# Design review: a nanobody against a bacterial rhodanese-related sulfurtransferase

The site on this bacterial rhodanese-related sulfurtransferase posed a problem of mixed chemistry. Its strands and helices placed isoleucines among acidic side chains and an arginine, so a binder had to cover nonpolar surface without stranding charged groups away from water.

Target sequence: MNIQKLSEWYLKQCDGDWEHSFGVKIDTLDNPGWSVSIDLKETDLESLIFETIDIERDAANWVFCKVEECRFQGACGPQNIDELLAIFIAWSDSC

Starting nanobody (VHH) sequence: QLQLVETGGGLVKPGGSLRLSCVVSGFTLNPLEMAWVRQAPGKELEWVSSILSISGYTYYEDSVKGRFTISTDNAKNTLYLQMSSLKPEDTAVYYCARRSPSGIGMDYWGQGTQVTVSS

Structure prediction before any mutation:
Amino acid sequence: MNIQKLSEWYLKQCDGDWEHSFGVKIDTLDNPGWSVSIDLKETDLESLIFETIDIERDAANWVFCKVEECRFQGACGPQNIDELLAIFIAWSDSC
Amino acid sequence: QLQLVETGGGLVKPGGSLRLSCVVSGFTLNPLEMAWVRQAPGKELEWVSSILSISGYTYYEDSVKGRFTISTDNAKNTLYLQMSSLKPEDTAVYYCARRSPSGIGMDYWGQGTQVTVSS
């Protein structure tokens, strides 16, 4: 599952310093849905280009991701959280 | 110039298999969503399957689940539909399509390839 891969990525960033200023936030939205915010500053992803993804399949099945201000910012439908995380993991592995 | 070209259709007996290919040019598959859509004679267009190439996430219409597999080869800029356990009701023209960058609907379509399942 991609939550485990996200956890592994997060652990890789933790050097005794990064995790005190930066991190990952996952929250619910009242759409309904999920939001994910991942700090990229001082990571290998900081300057990696991300092409914005904005896909609406129906009212409950959608994914939106962008990178802005050194942050991966994603949102998705109620059952799309694993897909949203998969996008981040695939992008992070492209370096 | 954007192009999508489907191949691999044909006549097959029930229970048979076919692999459809869609070669794209003018854009890359990553990070786009691609789809297969079909139209049986005298029927409306029916969405069959989608893949979001960056994640590998796939979606299927209920009647094809377990029988059809969508995939991509990003190096060849090619979308596939592996069809197995084919039934007469799968008879249709199959189109490869790109989801609009605006997120709703399809903006580019191929010419289609005919699949006929008949005893």

All structures and outcomes here came from computation, and none was measured in an experiment. Residues are numbered sequentially along each chain, not by an antibody convention. Every mutation was in the binder, and each candidate was built on and compared with the current lead, initially the starting design.

## 1. P31N

P31, in the binder's CDR1, rested against target I53. All told, the P31N variant was predicted to bind far more strongly, and it became the current lead. N31 kept the I53 contact, reached target E51 and hydrogen-bonded to its backbone, although binder I54 lost touch with I53. Proline cannot donate a hydrogen bond, so the new amide probably supplied an anchor for this loop.

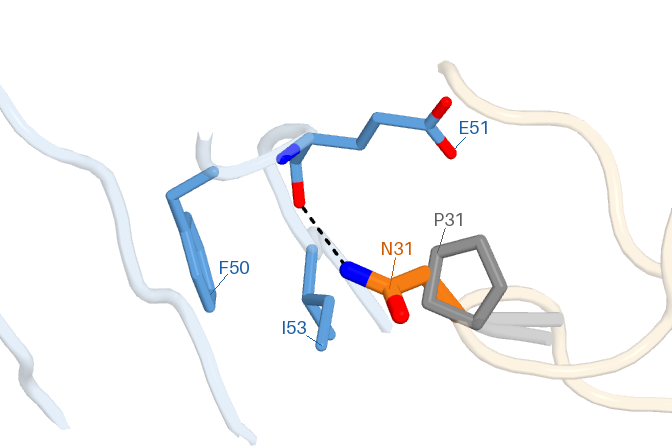
P31N beside target F50, E51 and I53, with the old side chain in gray, the new one in orange and target residues in blue. Dashes in these pictures mark polar contacts in a single prediction; only those that persist from model to model count as bonds in the text.

## 2. I104R

Binder I104, in CDR3, only grazed target E56. When I104R was introduced, the computed verdict was essentially no change, and the mutation was set aside. R104 formed a salt bridge with E56, but the cost of taking both charges out of water may have offset their attraction.

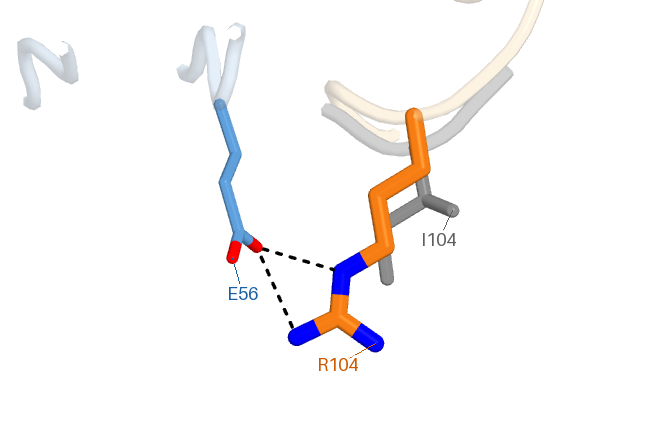
I104R beside target E56.

## 3. Y57N

In CDR2, binder Y57 lay against D82 and E83 on a target helix and hydrogen-bonded to D82. Y57N left the binder's modelled hold far looser than that of the current lead. No reliable pose emerged. Asparagine is polar, but it probably lacked the reach and broad surface of tyrosine.

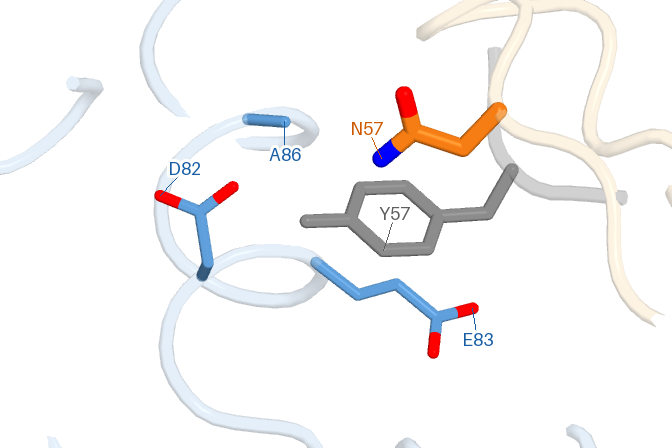
Y57N with target D82, E83 and A86.

## 4. N31H

Binder N31 touched target E51 and I53 and hydrogen-bonded to the E51 backbone. The N31H variant showed much poorer predicted binding. Histidine still touched both residues but lost the hydrogen bond, suggesting that a well-placed donor mattered more here than contact alone.

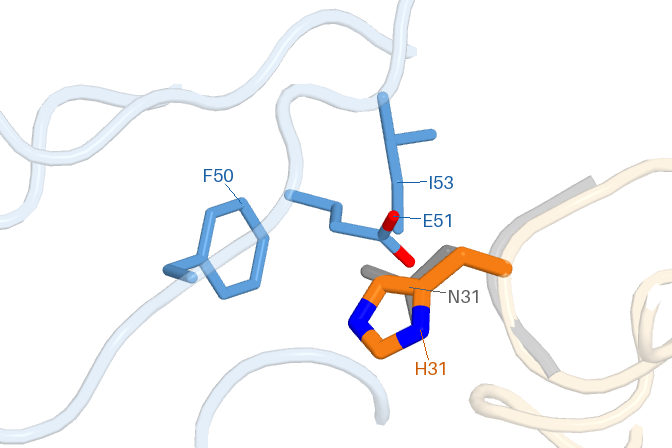
N31H with target F50, E51 and I53.

## 5. Y57L

This candidate put leucine in place of binder Y57, which contacted target E83 and hydrogen-bonded to D82. With Y57L installed, the nanobody was predicted to be a far inferior binder. It could not be placed with confidence. Neither a shorter polar residue nor a nonpolar one had substituted for tyrosine, so the position probably relied on a ring carrying a hydroxyl out to D82.

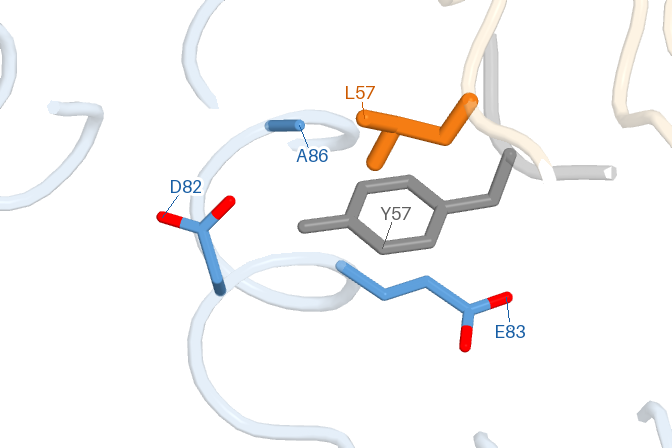
Y57L with target D82, E83 and A86.

## 6. I54V

Binder I54, in CDR2, sat against the target's helical residues I87 and A90. Under I54V, computed affinity went down sharply. The binding geometry was uncertain. Valine is just one carbon smaller, which suggested that this nonpolar patch needed to be closely filled.

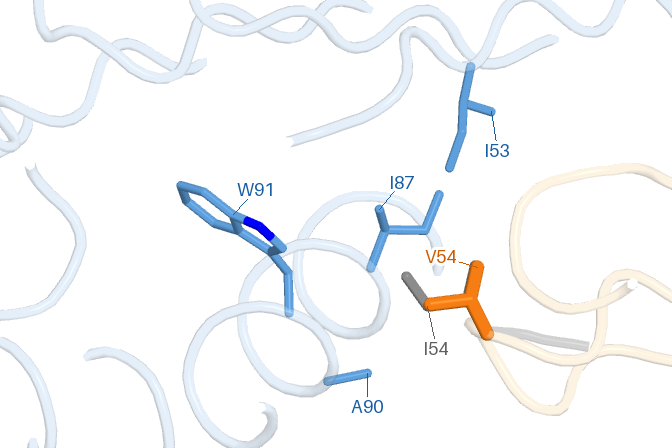
I54V among target I53, I87, A90 and W91.

## 7. P101S

P101, in the binder's CDR3, made only marginal contact with target D54. Overall, the P101S variant was predicted to bind about as strongly as the current lead, which stayed in place. Serine was equally peripheral to D54. Elsewhere, binder Y59 gained a hydrogen bond to target N80, with no evident benefit.

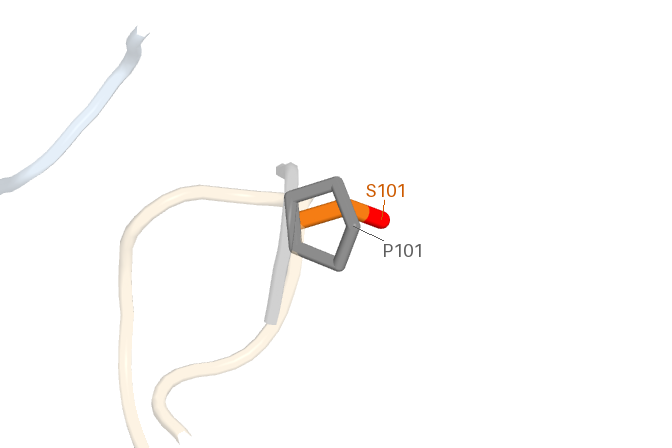
P101S, with no target residue near enough to be drawn.

## 8. R99N

Binder R99, in CDR3, lay along target I55 and R57 and hydrogen-bonded to the backbone of E56. For R99N, the predicted verdict was impaired binding. N99 merely brushed I55, and the backbone hydrogen bond between binder G103 and target E56 also disappeared. Binder S55 gained contact with target I87, but this apparently did not make up for loosening CDR3 from the target strand.

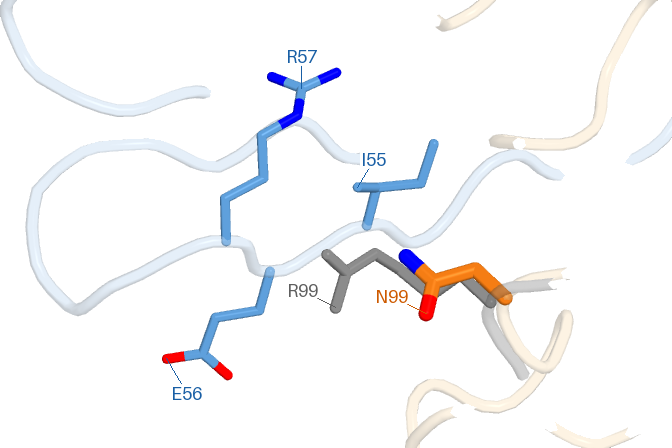
R99N beside target I55, E56 and R57.

## 9. E33R

In CDR1, binder E33 touched target I55 and formed a salt bridge with target R57. E33R left the predicted grip on the target much looser. The model gave no dependable pose. Reversing the charge would set a bulky cation against R57, probably turning attraction into repulsion.

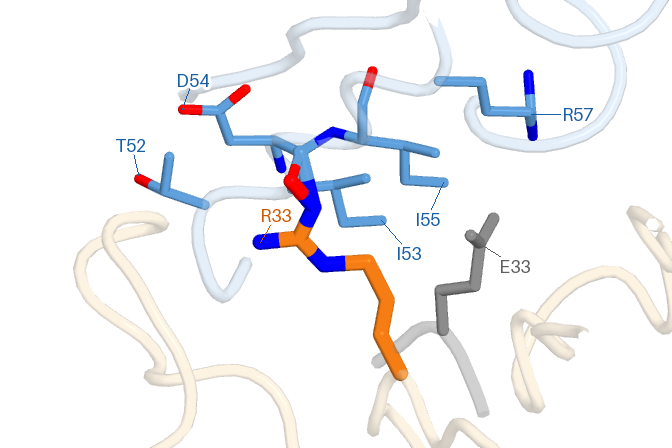
E33R with target T52, I53, D54, I55 and R57.

## 10. L52Y+Y59W

Both mutations lay in CDR2. Binder L52 nestled against target I55 and I87, while binder Y59 hydrogen-bonded to target R57 and E83 and touched N61. The L52Y+Y59W variant showed far poorer computed binding. Its placement was unresolved. The larger rings may have crowded the interface, and tryptophan lacks the tyrosine hydroxyl, but the loss could not be assigned to either mutation.

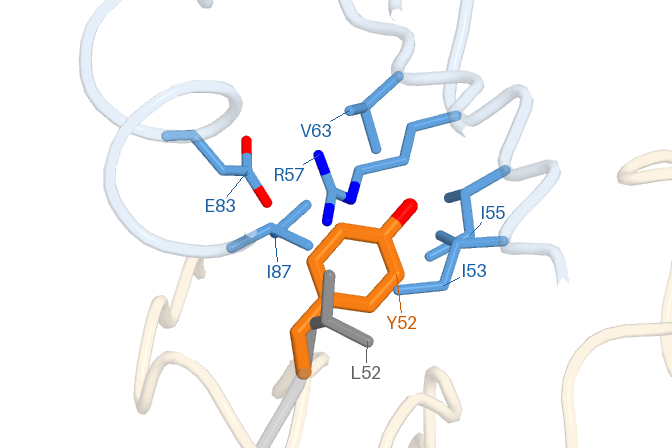
L52Y, with the variant laid onto the earlier design's pose, among target I53, I55, R57, V63, E83 and I87.

## 11. E33Q

Binder E33, which met target I55 and paired with the charge of target R57, was exchanged for its neutral amide. With E33Q installed, the modelled binder proved far inferior. No trustworthy pose was found. Because glutamine nearly preserves the shape of glutamate, this result and E33R together pointed to the negative charge itself as the important feature.

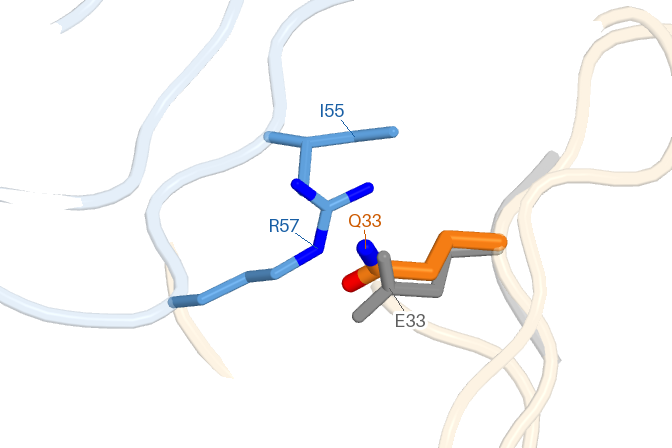
E33Q, overlaid on the earlier design's pose, beside target I55 and R57.

## 12. N31D+S100D

Binder N31 hydrogen-bonded to the target's E51 backbone, whereas S100 in CDR3 scarcely reached target D54. Under N31D+S100D, predicted affinity fell steeply. The complex was too uncertain for its contacts to be read. Aspartate lacks the donor group of asparagine, and both mutations put negative charge near acidic target residues, so either or both could have been responsible.

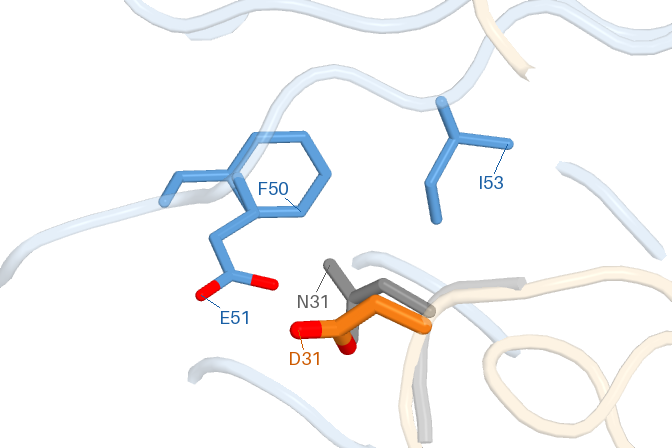
N31D, with the variant overlaid on the earlier design's pose, near target F50, E51 and I53.

## 13. I54T

Threonine replaced binder I54, the neighbour of target I87 and A90. All told, the I54T variant was expected to bind far more weakly. It yielded no well-defined pose. Threonine keeps the branching of isoleucine but is smaller and more polar. As with valine, lost nonpolar bulk was the likely cause.

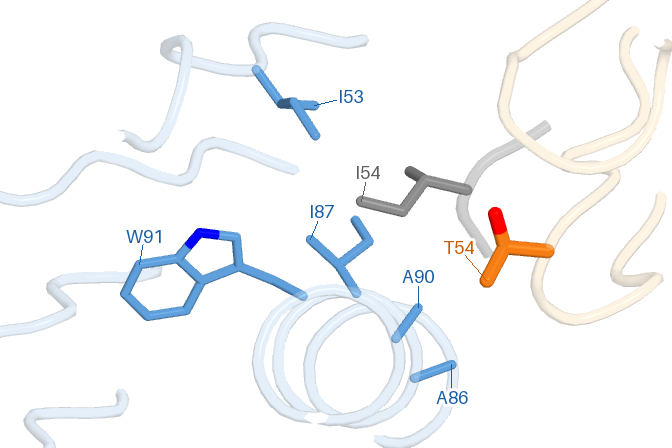
I54T among target I53, A86, I87, A90 and W91.

## 14. Y59H

Binder Y59 leaned on target R57, N61 and E83, hydrogen-bonding to R57 and E83. When Y59H was introduced, the computed verdict was severe impairment. Histidine retained only contact with R57 and made neither hydrogen bond. Its shorter side chain probably could not reach the spot where the tyrosine hydroxyl, both a donor and an acceptor, had linked oppositely charged residues.

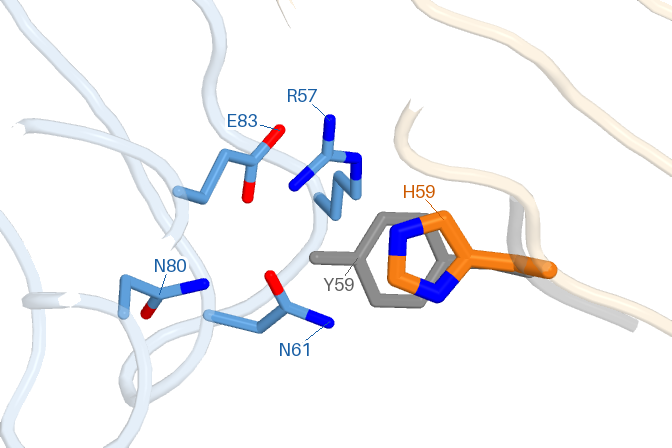
Y59H with target R57, N61, N80 and E83.

## 15. N31V+Y59F

Binder N31 hydrogen-bonded to the backbone of target E51, and binder Y59 to target R57 and E83. N31V+Y59F left the modelled hold far looser than in the current lead. No binding arrangement could be assigned with confidence. Neither new side chain can form those hydrogen bonds, a plausible explanation, though the pairing left the cost of each mutation unknown.

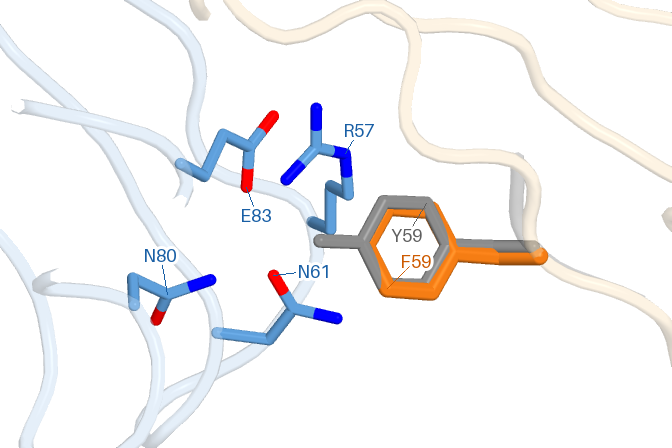
Y59F, with the variant laid onto the earlier design's pose, near target R57, N61, N80 and E83.

## 16. S102G

Binder S102, in CDR3, lightly brushed target D54. The S102G variant showed better predicted binding and became the current lead, with P31N retained. G102 formed a hydrogen bond from its own backbone to that of D54, and binder S55 gained contact with target I87. In exchange, binder R99 left target I55, and both R99 and binder G103 lost their hydrogen bonds to the target's E56 backbone. Glycine allows backbone angles that are unfavorable for serine, which may have let CDR3 settle differently along the strand.

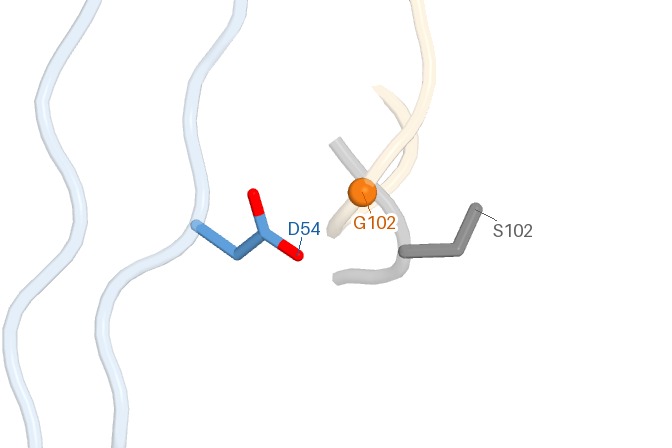
S102G beside target D54.

## 17. N30T

N30, in the binder's CDR1, had no consistent contact with the target. With N30T installed, the nanobody was predicted to be a roughly equivalent binder, and the current lead was kept. Threonine found no steady partner either, as would be expected for a position outside the interface.

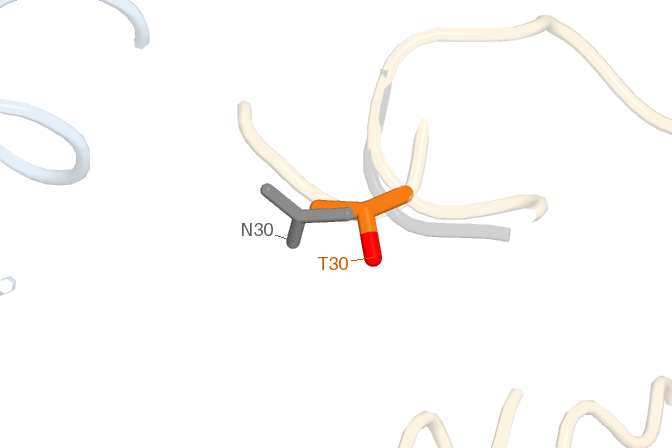
N30T, with no target residue close enough to be shown.

## 18. P101S+I104R

In the current lead, binder P101 and I104 made only glancing contact with target D54 and E56, respectively. Under P101S+I104R, predicted affinity went up, and both mutations were carried forward. S101 remained marginal to D54, while R104 lay against target E56 and D58 and formed a salt bridge with E56. Each mutation had been about neutral alone, before S102G. A more flexible loop may have positioned the arginine better, but the candidates did not distinguish an effect of the pairing from an effect of the G102 background.

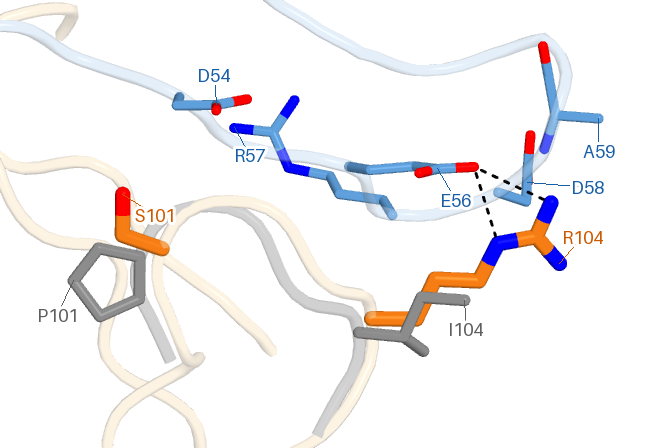
P101S+I104R with target D54, E56, R57, D58 and A59.

## The resulting design and what the target wants

The best design overall was P31N+P101S+S102G+I104R. It was predicted to bind far better than the start, and its interface was modelled with confidence.

Final sequence: QLQLVETGGGLVKPGGSLRLSCVVSGFTLNNLEMAWVRQAPGKELEWVSSILSISGYTYYEDSVKGRFTISTDNAKNTLYLQMSSLKPEDTAVYYCARRSSGGRGMDYWGQGTQVTVSS

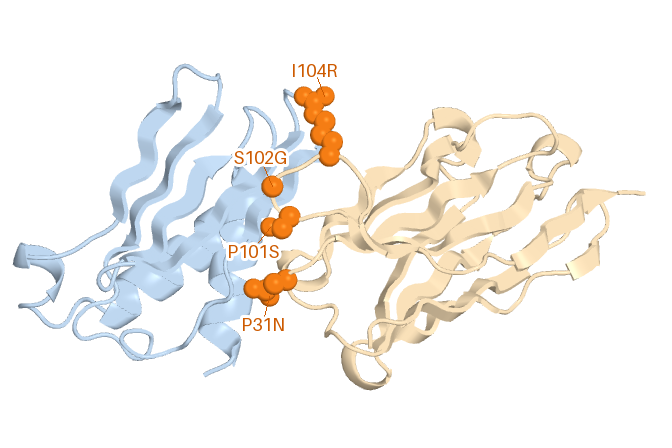
The whole final complex, with the target in pale blue, the binder in pale orange and side chains that differ from the start as orange spheres.

In the binder's CDR1, the predictions favored asparagine at 31, to hydrogen-bond to the target's E51 backbone, and a negative charge at 33, opposite target R57. In CDR2, they favored the full nonpolar bulk of isoleucine at 54, which joined binder L52 and S55 around target I87. Tyrosine was preferred at both 57 and 59, the former reaching target D82 and the latter linking target R57 and E83.

CDR3 allowed more variation. The favored combination kept arginine at 99, used glycine at 102 for backbone pairing with target D54, and coupled serine at 101 with arginine at 104, the latter beside target E56 and D58.

The predictions argued against neutralizing or reversing the charge of binder E33, shortening the side chains at 54, 57, 59 or 99, and giving up the amide at 31. Larger rings at 52 and 59, and aspartates at 31 and 100, were disfavored as pairs. Above all, they favored a closely filled nonpolar patch bordered by polar groups with the reach and charge to meet specific partners on the target.